# A nanobody interface on a fungal cupin domain

An arginine flanked by acidic side chains marked this site on the target, a cupin type-1 domain-containing protein from Orbiliaceae. The binder was a nanobody, numbered here sequentially along its chain. All structures and binding effects were computed rather than measured, and the predictions may be mistaken.

Target sequence, possibly one domain of the protein: MSLALITLAPCGILPAHIHPRAANYVLSTKGSTRTYFYEENGAKMIENILTPNTMTIFPQAVLHTMFNEGCTEATLVSALSSEDPGTLTFANSLFELPIDLVSTTFGGDISSFRSRVPNLASNAIAGTRDCLARCRK

Starting nanobody: QVQLVESGGGLVRTGGSLRLSCAASGSEDRGKLFKWYRQAPGLQREWIATILTDGKPLYASSVEGRFTGSRENEETVYLYLNNLEPEDTAVYYCEVYLLDTDEQYWGQGTQVTVSS

The two are predicted to dock like this:
Amino acid sequence: MSLALITLAPCGILPAHIHPRAANYVLSTKGSTRTYFYEENGAKMIENILTPNTMTIFPQAVLHTMFNEGCTEATLVSALSSEDPGTLTFANSLFELPIDLVSTTFGGDISSFRSRVPNLASNAIAGTRDCLARCRK
Amino acid sequence: QVQLVESGGGLVRTGGSLRLSCAASGSEDRGKLFKWYRQAPGLQREWIATILTDGKPLYASSVEGRFTGSRENEETVYLYLNNLEPEDTAVYYCEVYLLDTDEQYWGQGTQVTVSS
């Protein structure tokens, strides 16, 4: 087992990723956080919203992402079923593949996007335009 | 200052339908999350539906397929109760969660009674 404290700034996004060796239980302690995951091709996307004292489960190795939809800091406790869960961040991993394959997959030349993909493994990123506008009052 | 008013409850026969409404006033918060609960006599309050800020509904498995949630605007949501059974008899409560301030408010409830 391992534990992490997740802190998301207002409108902050934890980019899409998987934990190869662990299931992930996430409990909201402050604020609100919308969650999304996919188990596999053909499965329904599962969407939830976590307000304080509610939780969700991301099964092992499922693609998931989290979004603080609120205008205050959100805090969550993440429990992982392994002491070595691993993390594979979708965007960074995708763009490490041969660019010809990636470009073909997207139906066009996306090579200029590769250098613009930030290192997502180190932090949450800024939120959507709509969320930021709502919170800027 | 926030006032939450449920309405639309009543007496209906088995197989009937009702529309509940929940209206929040007194807040300029543009991000309102609405949740529906119910409580039958002697039982714990049960979550039944959440109406997200974009209007998408989430349902408890016990009501999925029979109940439909929708959002009219920033202040008002509906819950359509279809194919009602006597086991659906309860006081139905609305909760609003304000995303801007992390505040929550509850309504006083509206009674739904399903007769055979």

That arginine, target R34, lay on a strand, as did E47, N48 and I49. Loops supplied T51, P52 and the stretch from E69 to E73, and a helix presented R134 and C135. Each trial was compared with its parent, the best design up to that point.

## CDR2 and CDR1 at target E47 and R134

In the K56→R variant, the binder's predicted hold on the target was essentially unchanged. Arginine preserved this CDR2 position's salt bridge to target E47 but brought positive charge close to target R34. Elsewhere, binder L99 gained contact with target G70, and binder D102 lost its hydrogen bond to target T72. Either basic residue appeared to serve, and lysine was retained.

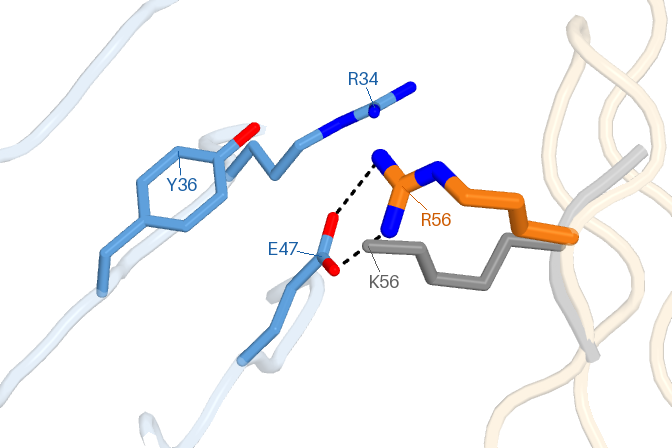
Binder K56→R near target R34, Y36 and E47, with the old side chain gray, the new one orange and target residues blue. These views use one predicted model apiece and draw its polar contacts as dashes; the text follows the consensus of the predictions, so the two can differ.

The R30→K trial showed no appreciable change from the parent in modelled binding and was not adopted. In CDR1, the arginine had rested against target R134, whereas lysine found no lasting partner. Binder L58 meanwhile settled against target N48. The arginine's contact seemed to contribute little in this design.

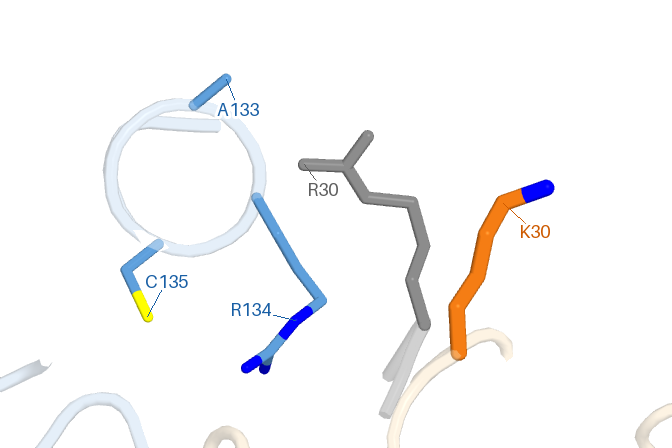
Binder R30→K beside target A133, R134 and C135.

With R30→W/G31→Q/T50→W, predicted affinity fell sharply. In the parent, binder R30 and, marginally, G31 had met target R134, while binder T50 grazed target I49. The variant could not be placed reliably on the target, so its contacts were unknown. Added bulk may have crowded the interface, but no single substitution could be blamed.

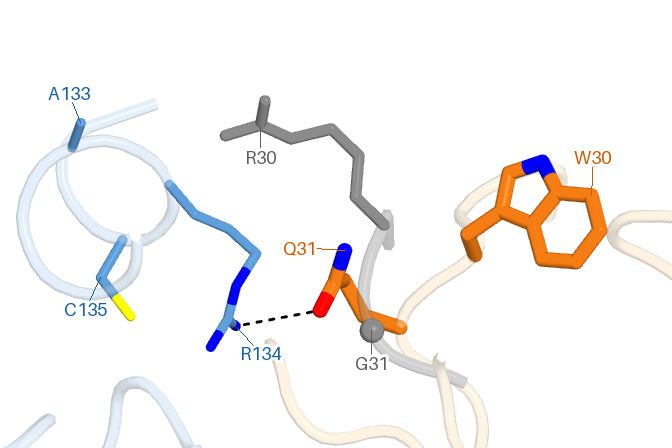
Binder R30→W and G31→Q near target A133, R134 and C135.

## CDR3 and CDR2 along the target loops

In the E28→T/K56→R/L99→P variant, the predicted hold was far weaker, and no dependable complex emerged. Binder E28 had lacked a stable contact, and K56→R alone had been neutral. Binder L99, in CDR3, had lain against target E69 and formed a backbone-to-backbone hydrogen bond with target C71. Proline restricts the backbone and has no amide hydrogen, making it a plausible cause, although it was not tested alone.

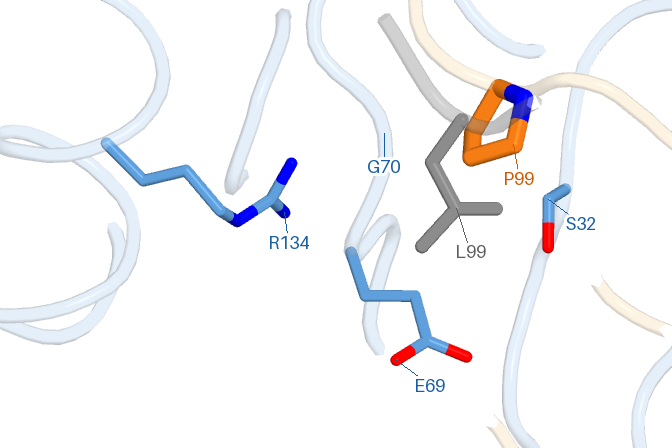
Binder L99→P among target S32, E69, G70 and R134.

Y97→T was a large regression from the parent in computed binding. The CDR3 tyrosine had covered target T51 and P52, and with threonine the binding mode became uncertain. Aromatic rings stack well against proline, and a short side chain probably could not span this surface.

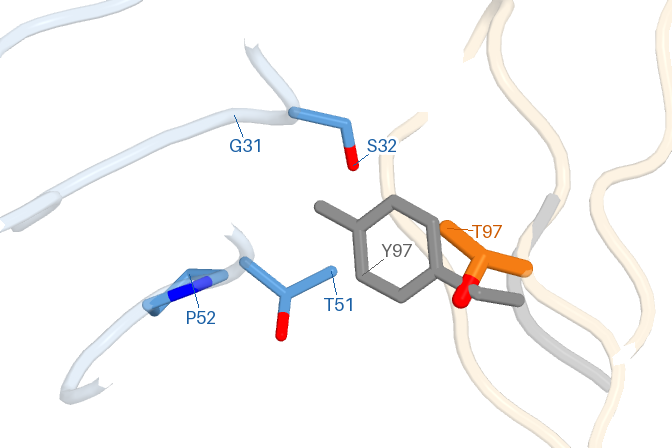
Binder Y97→T facing target G31, S32, T51 and P52.

When L99→F was introduced alone, predicted affinity dropped steeply. No credible arrangement replaced the one in which leucine met target E69 and C71. Phenylalanine is also hydrophobic, so shape was the likelier problem: a rigid ring may not have fitted where the two backbones approached each other.

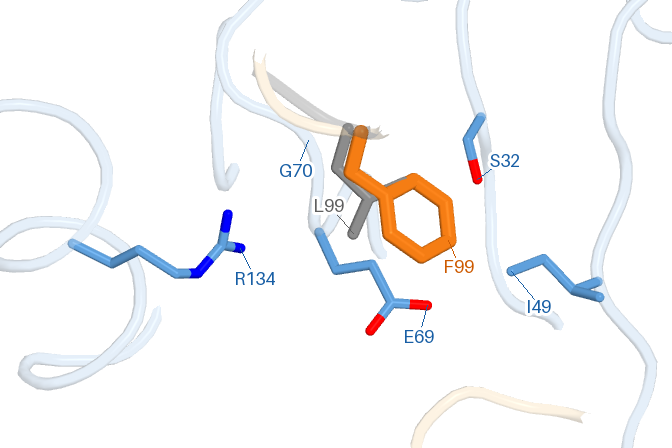
Binder L99→F with target S32, I49, E69, G70 and R134.

In the T53→E variant, the modelled hold was much weaker. The CDR2 threonine had hydrogen-bonded to target R34 and E69, whereas the variant had no well-defined position on the target. Glutamate might have paired with R34, but its greater length and repulsion from E69 presumably outweighed any such benefit.

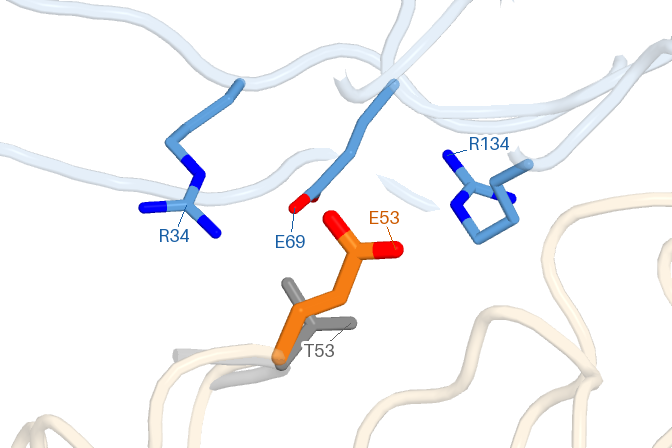
Binder T53→E, overlaid on the parent's pose, with target R34, E69 and R134.

The D100→E trial left predicted binding about level with the parent, which was kept. The CDR3 aspartate had formed a salt bridge with target R134. The longer glutamate lay against target C71 instead, and binder L58 again met target N48. The salt bridge thus appeared replaceable.

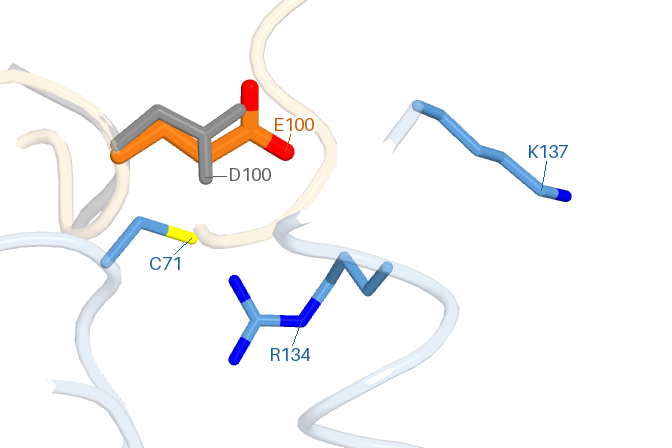
Binder D100→E near target C71, R134 and K137.

With E28→D/D54→A/L99→F, computed affinity fell heavily, and the complex could not be modelled with confidence. Binder E28 had no regular partner, while alanine removed the charge through which binder D54 paired with target R34. Because L99→F had caused a large loss by itself, the trial revealed little about the other substitutions.

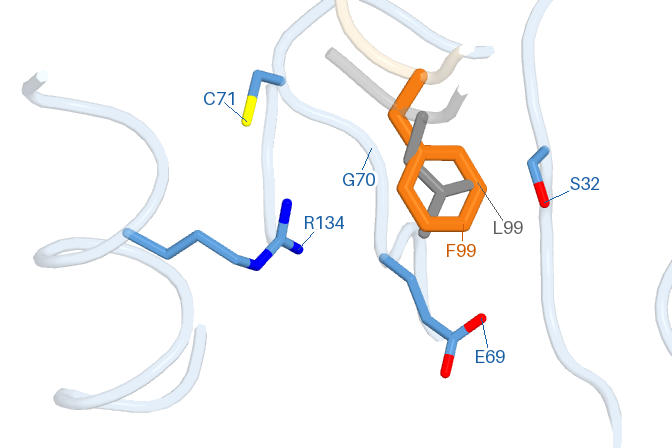
Binder L99→F with target S32, E69, G70, C71 and R134.

In the G31→S/L58→K/D102→F variant, the predicted hold was weaker, and the placement was unreliable. In the parent, binder G31 had been at the margin of target R134, and L58 had brushed target E47, N48 and I49. Binder D102 had contacted and hydrogen-bonded to target T72, a bond that a phenylalanine side chain cannot make. That loss may have contributed, but the effects were not separated.

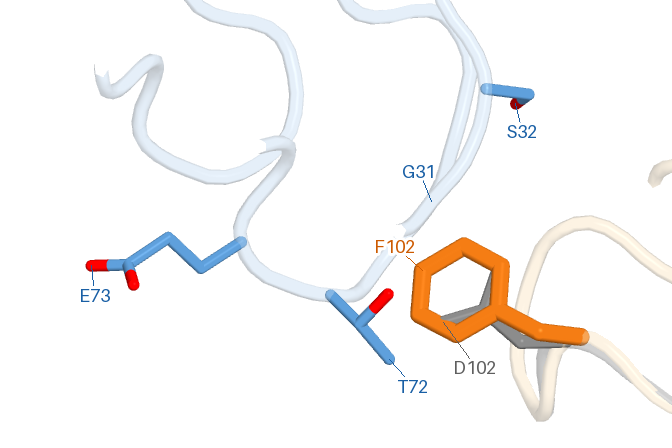
Binder D102→F, superposed on the parent's pose, with target G31, S32, T72 and E73.

D100→G improved on the parent in predicted binding and became the new parent. Glycine gave up the salt bridge to target R134 and only skimmed target C71 and T72. Binder L58 met target N48, but it had also done so in neutral trials, so the contacts did not explain the gain. Glycine may have let CDR3 adopt a backbone shape less accessible to either acidic residue.

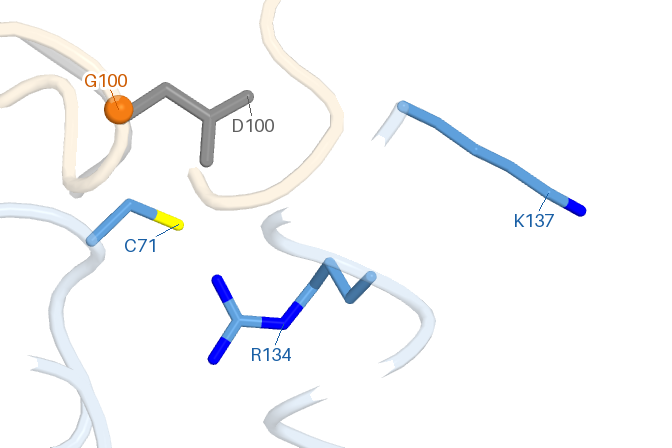
Binder D100→G beside target C71, R134 and K137.

## The strand face and neighboring loops

When K56→E was made in this glycine-bearing parent, predicted affinity fell sharply. Lysine had lain against target E47 and formed a salt bridge with it, while the variant yielded no trustworthy complex. Since arginine had been tolerated here, the likely cause was placing one carboxylate opposite another.

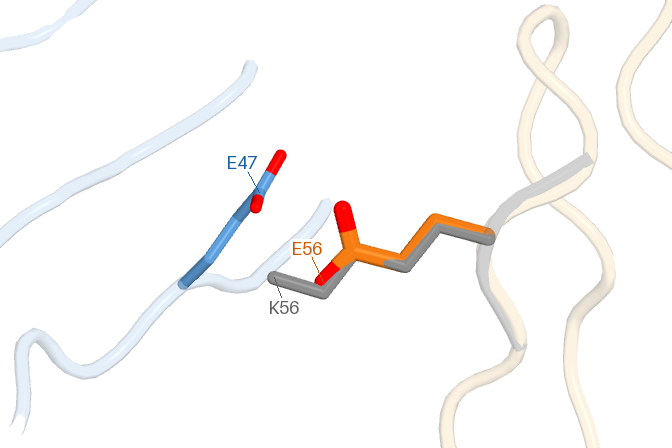
Binder K56→E, laid onto the parent's pose, opposite target E47.

In the R30→E/L58→R/G100→P variant, the modelled hold was far weaker, with no convincing placement. In the parent, binder R30 had touched target K137 despite their like charges, L58 had rested on target N48, and G100 had skirted target C71 and T72. Proline could have stiffened CDR3 unfavorably, or either charge change could have disturbed the fit. The trial did not distinguish these possibilities.

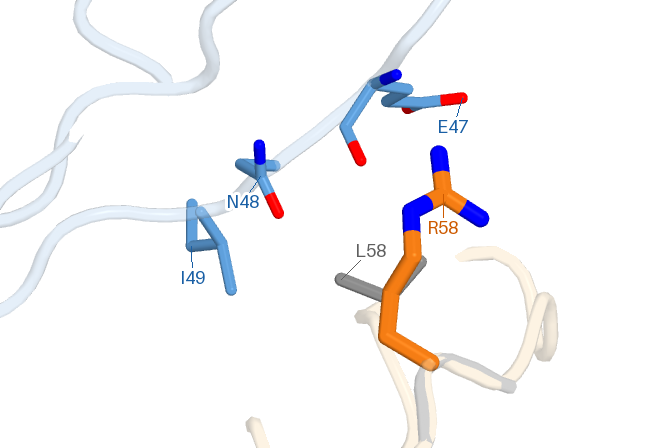
Binder L58→R, shown on the parent's pose, with target E47, N48 and I49.

T53→I was an improvement in computed binding and was carried forward. Threonine's hydrogen bonds to target R34 and E69 gave way to close contact between isoleucine and E69. Charged side chains have nonpolar stems, and covering one may have been worth more than hydrogen bonds that compete with water. Isoleucine also kept threonine's branched shape without the charge of the glutamate tried earlier.

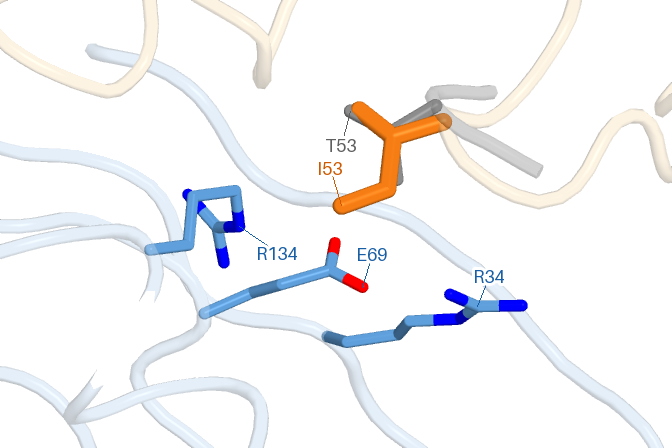
Binder T53→I among target R34, E69 and R134.

With D29→S/D54→E/Y97→F, predicted affinity rose, and the variant became the parent. Binder S29 lightly touched target K137, where aspartate had made no consistent contact. At position 54, the salt bridge to target R34 was replaced by a hydrogen bond involving backbone, and the nearby like charge changed from target E47 to E69. Binder F97 lost tyrosine's hydrogen bond to the backbone of target G31 but lay across G31 and S32 as well as T51 and P52.

Elsewhere, binder R30 exchanged its packing against target R134 for a backbone hydrogen bond to it and contacts with target C71 and C135. Binder K56 lost its salt bridge to target E47. The interface may have settled into a closer fit, but the gain could not be assigned to any one substitution.

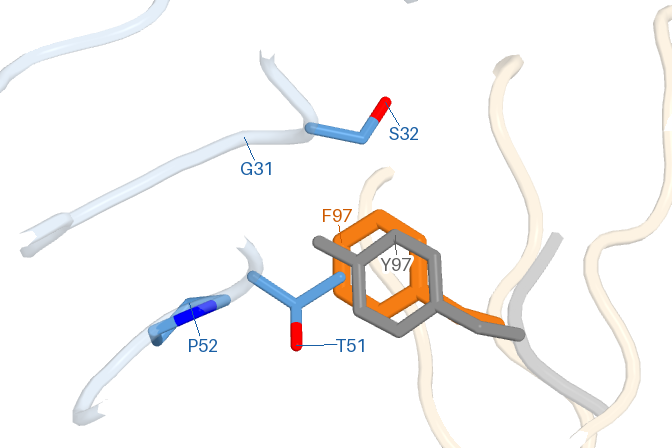
Binder Y97→F against target G31, S32, T51 and P52.

In the I53→T variant of that parent, the predicted hold was weaker, so isoleucine was retained. Threonine restored the hydrogen bonds to target R34 and E69 but gave up isoleucine's packing against target E69 and R134. Binder E54 also no longer lay near E69, yet relief of that like-charge approach did not compensate. The reversal supported a preference for nonpolar contact at position 53 in a second background.

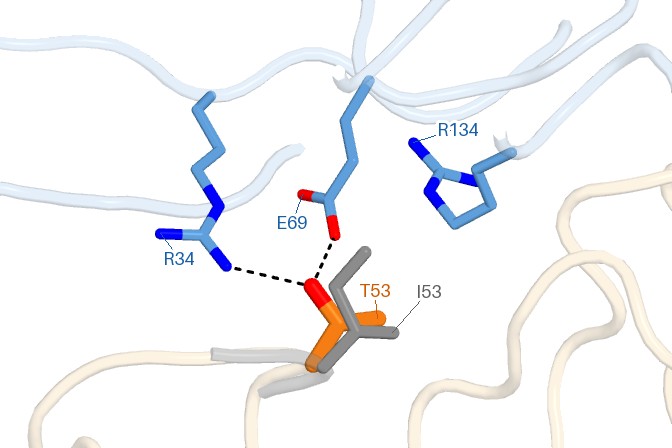
Binder I53→T with target R34, E69 and R134.

## The resulting interface

The best design carried D29→S/T53→I/D54→E/Y97→F/D100→G. It was predicted to bind far better than the starting nanobody, although its modelled interface was only moderately confident.

Best design: QVQLVESGGGLVRTGGSLRLSCAASGSESRGKLFKWYRQAPGLQREWIATILIEGKPLYASSVEGRFTGSRENEETVYLYLNNLEPEDTAVYYCEVFLLGTDEQYWGQGTQVTVSS

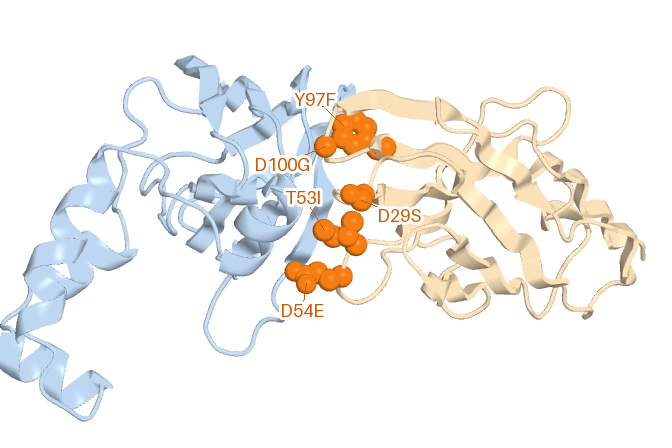
The whole final complex, with the target pale blue, the binder pale orange and side chains that differ from the start as orange spheres.

The predictions favored nonpolar side chains of suitable shape on this largely polar site: isoleucine at binder position 53 against target E69 and R134, an aromatic ring at 97 over target T51 and P52, and leucine at 99, where the backbone paired with target C71. Glycine was preferred at 100, even at the cost of a salt bridge.

Binder L33, L52 and L58 supplied further packing along target I49, R34 and N48. Polar contacts came from binder K35 to target T51, E54 to target R34, and D102 to target K30 and T72, while binder R30 reached target C71 and the helix. These roles rested mainly on modelled contacts rather than on isolated tests.

The predictions argued against an acid at binder position 53 or 56, a small residue such as threonine at 97, and phenylalanine at 99. Proline in CDR3 and tryptophan at 30 or 50 also warranted caution, although they were tried only in combinations.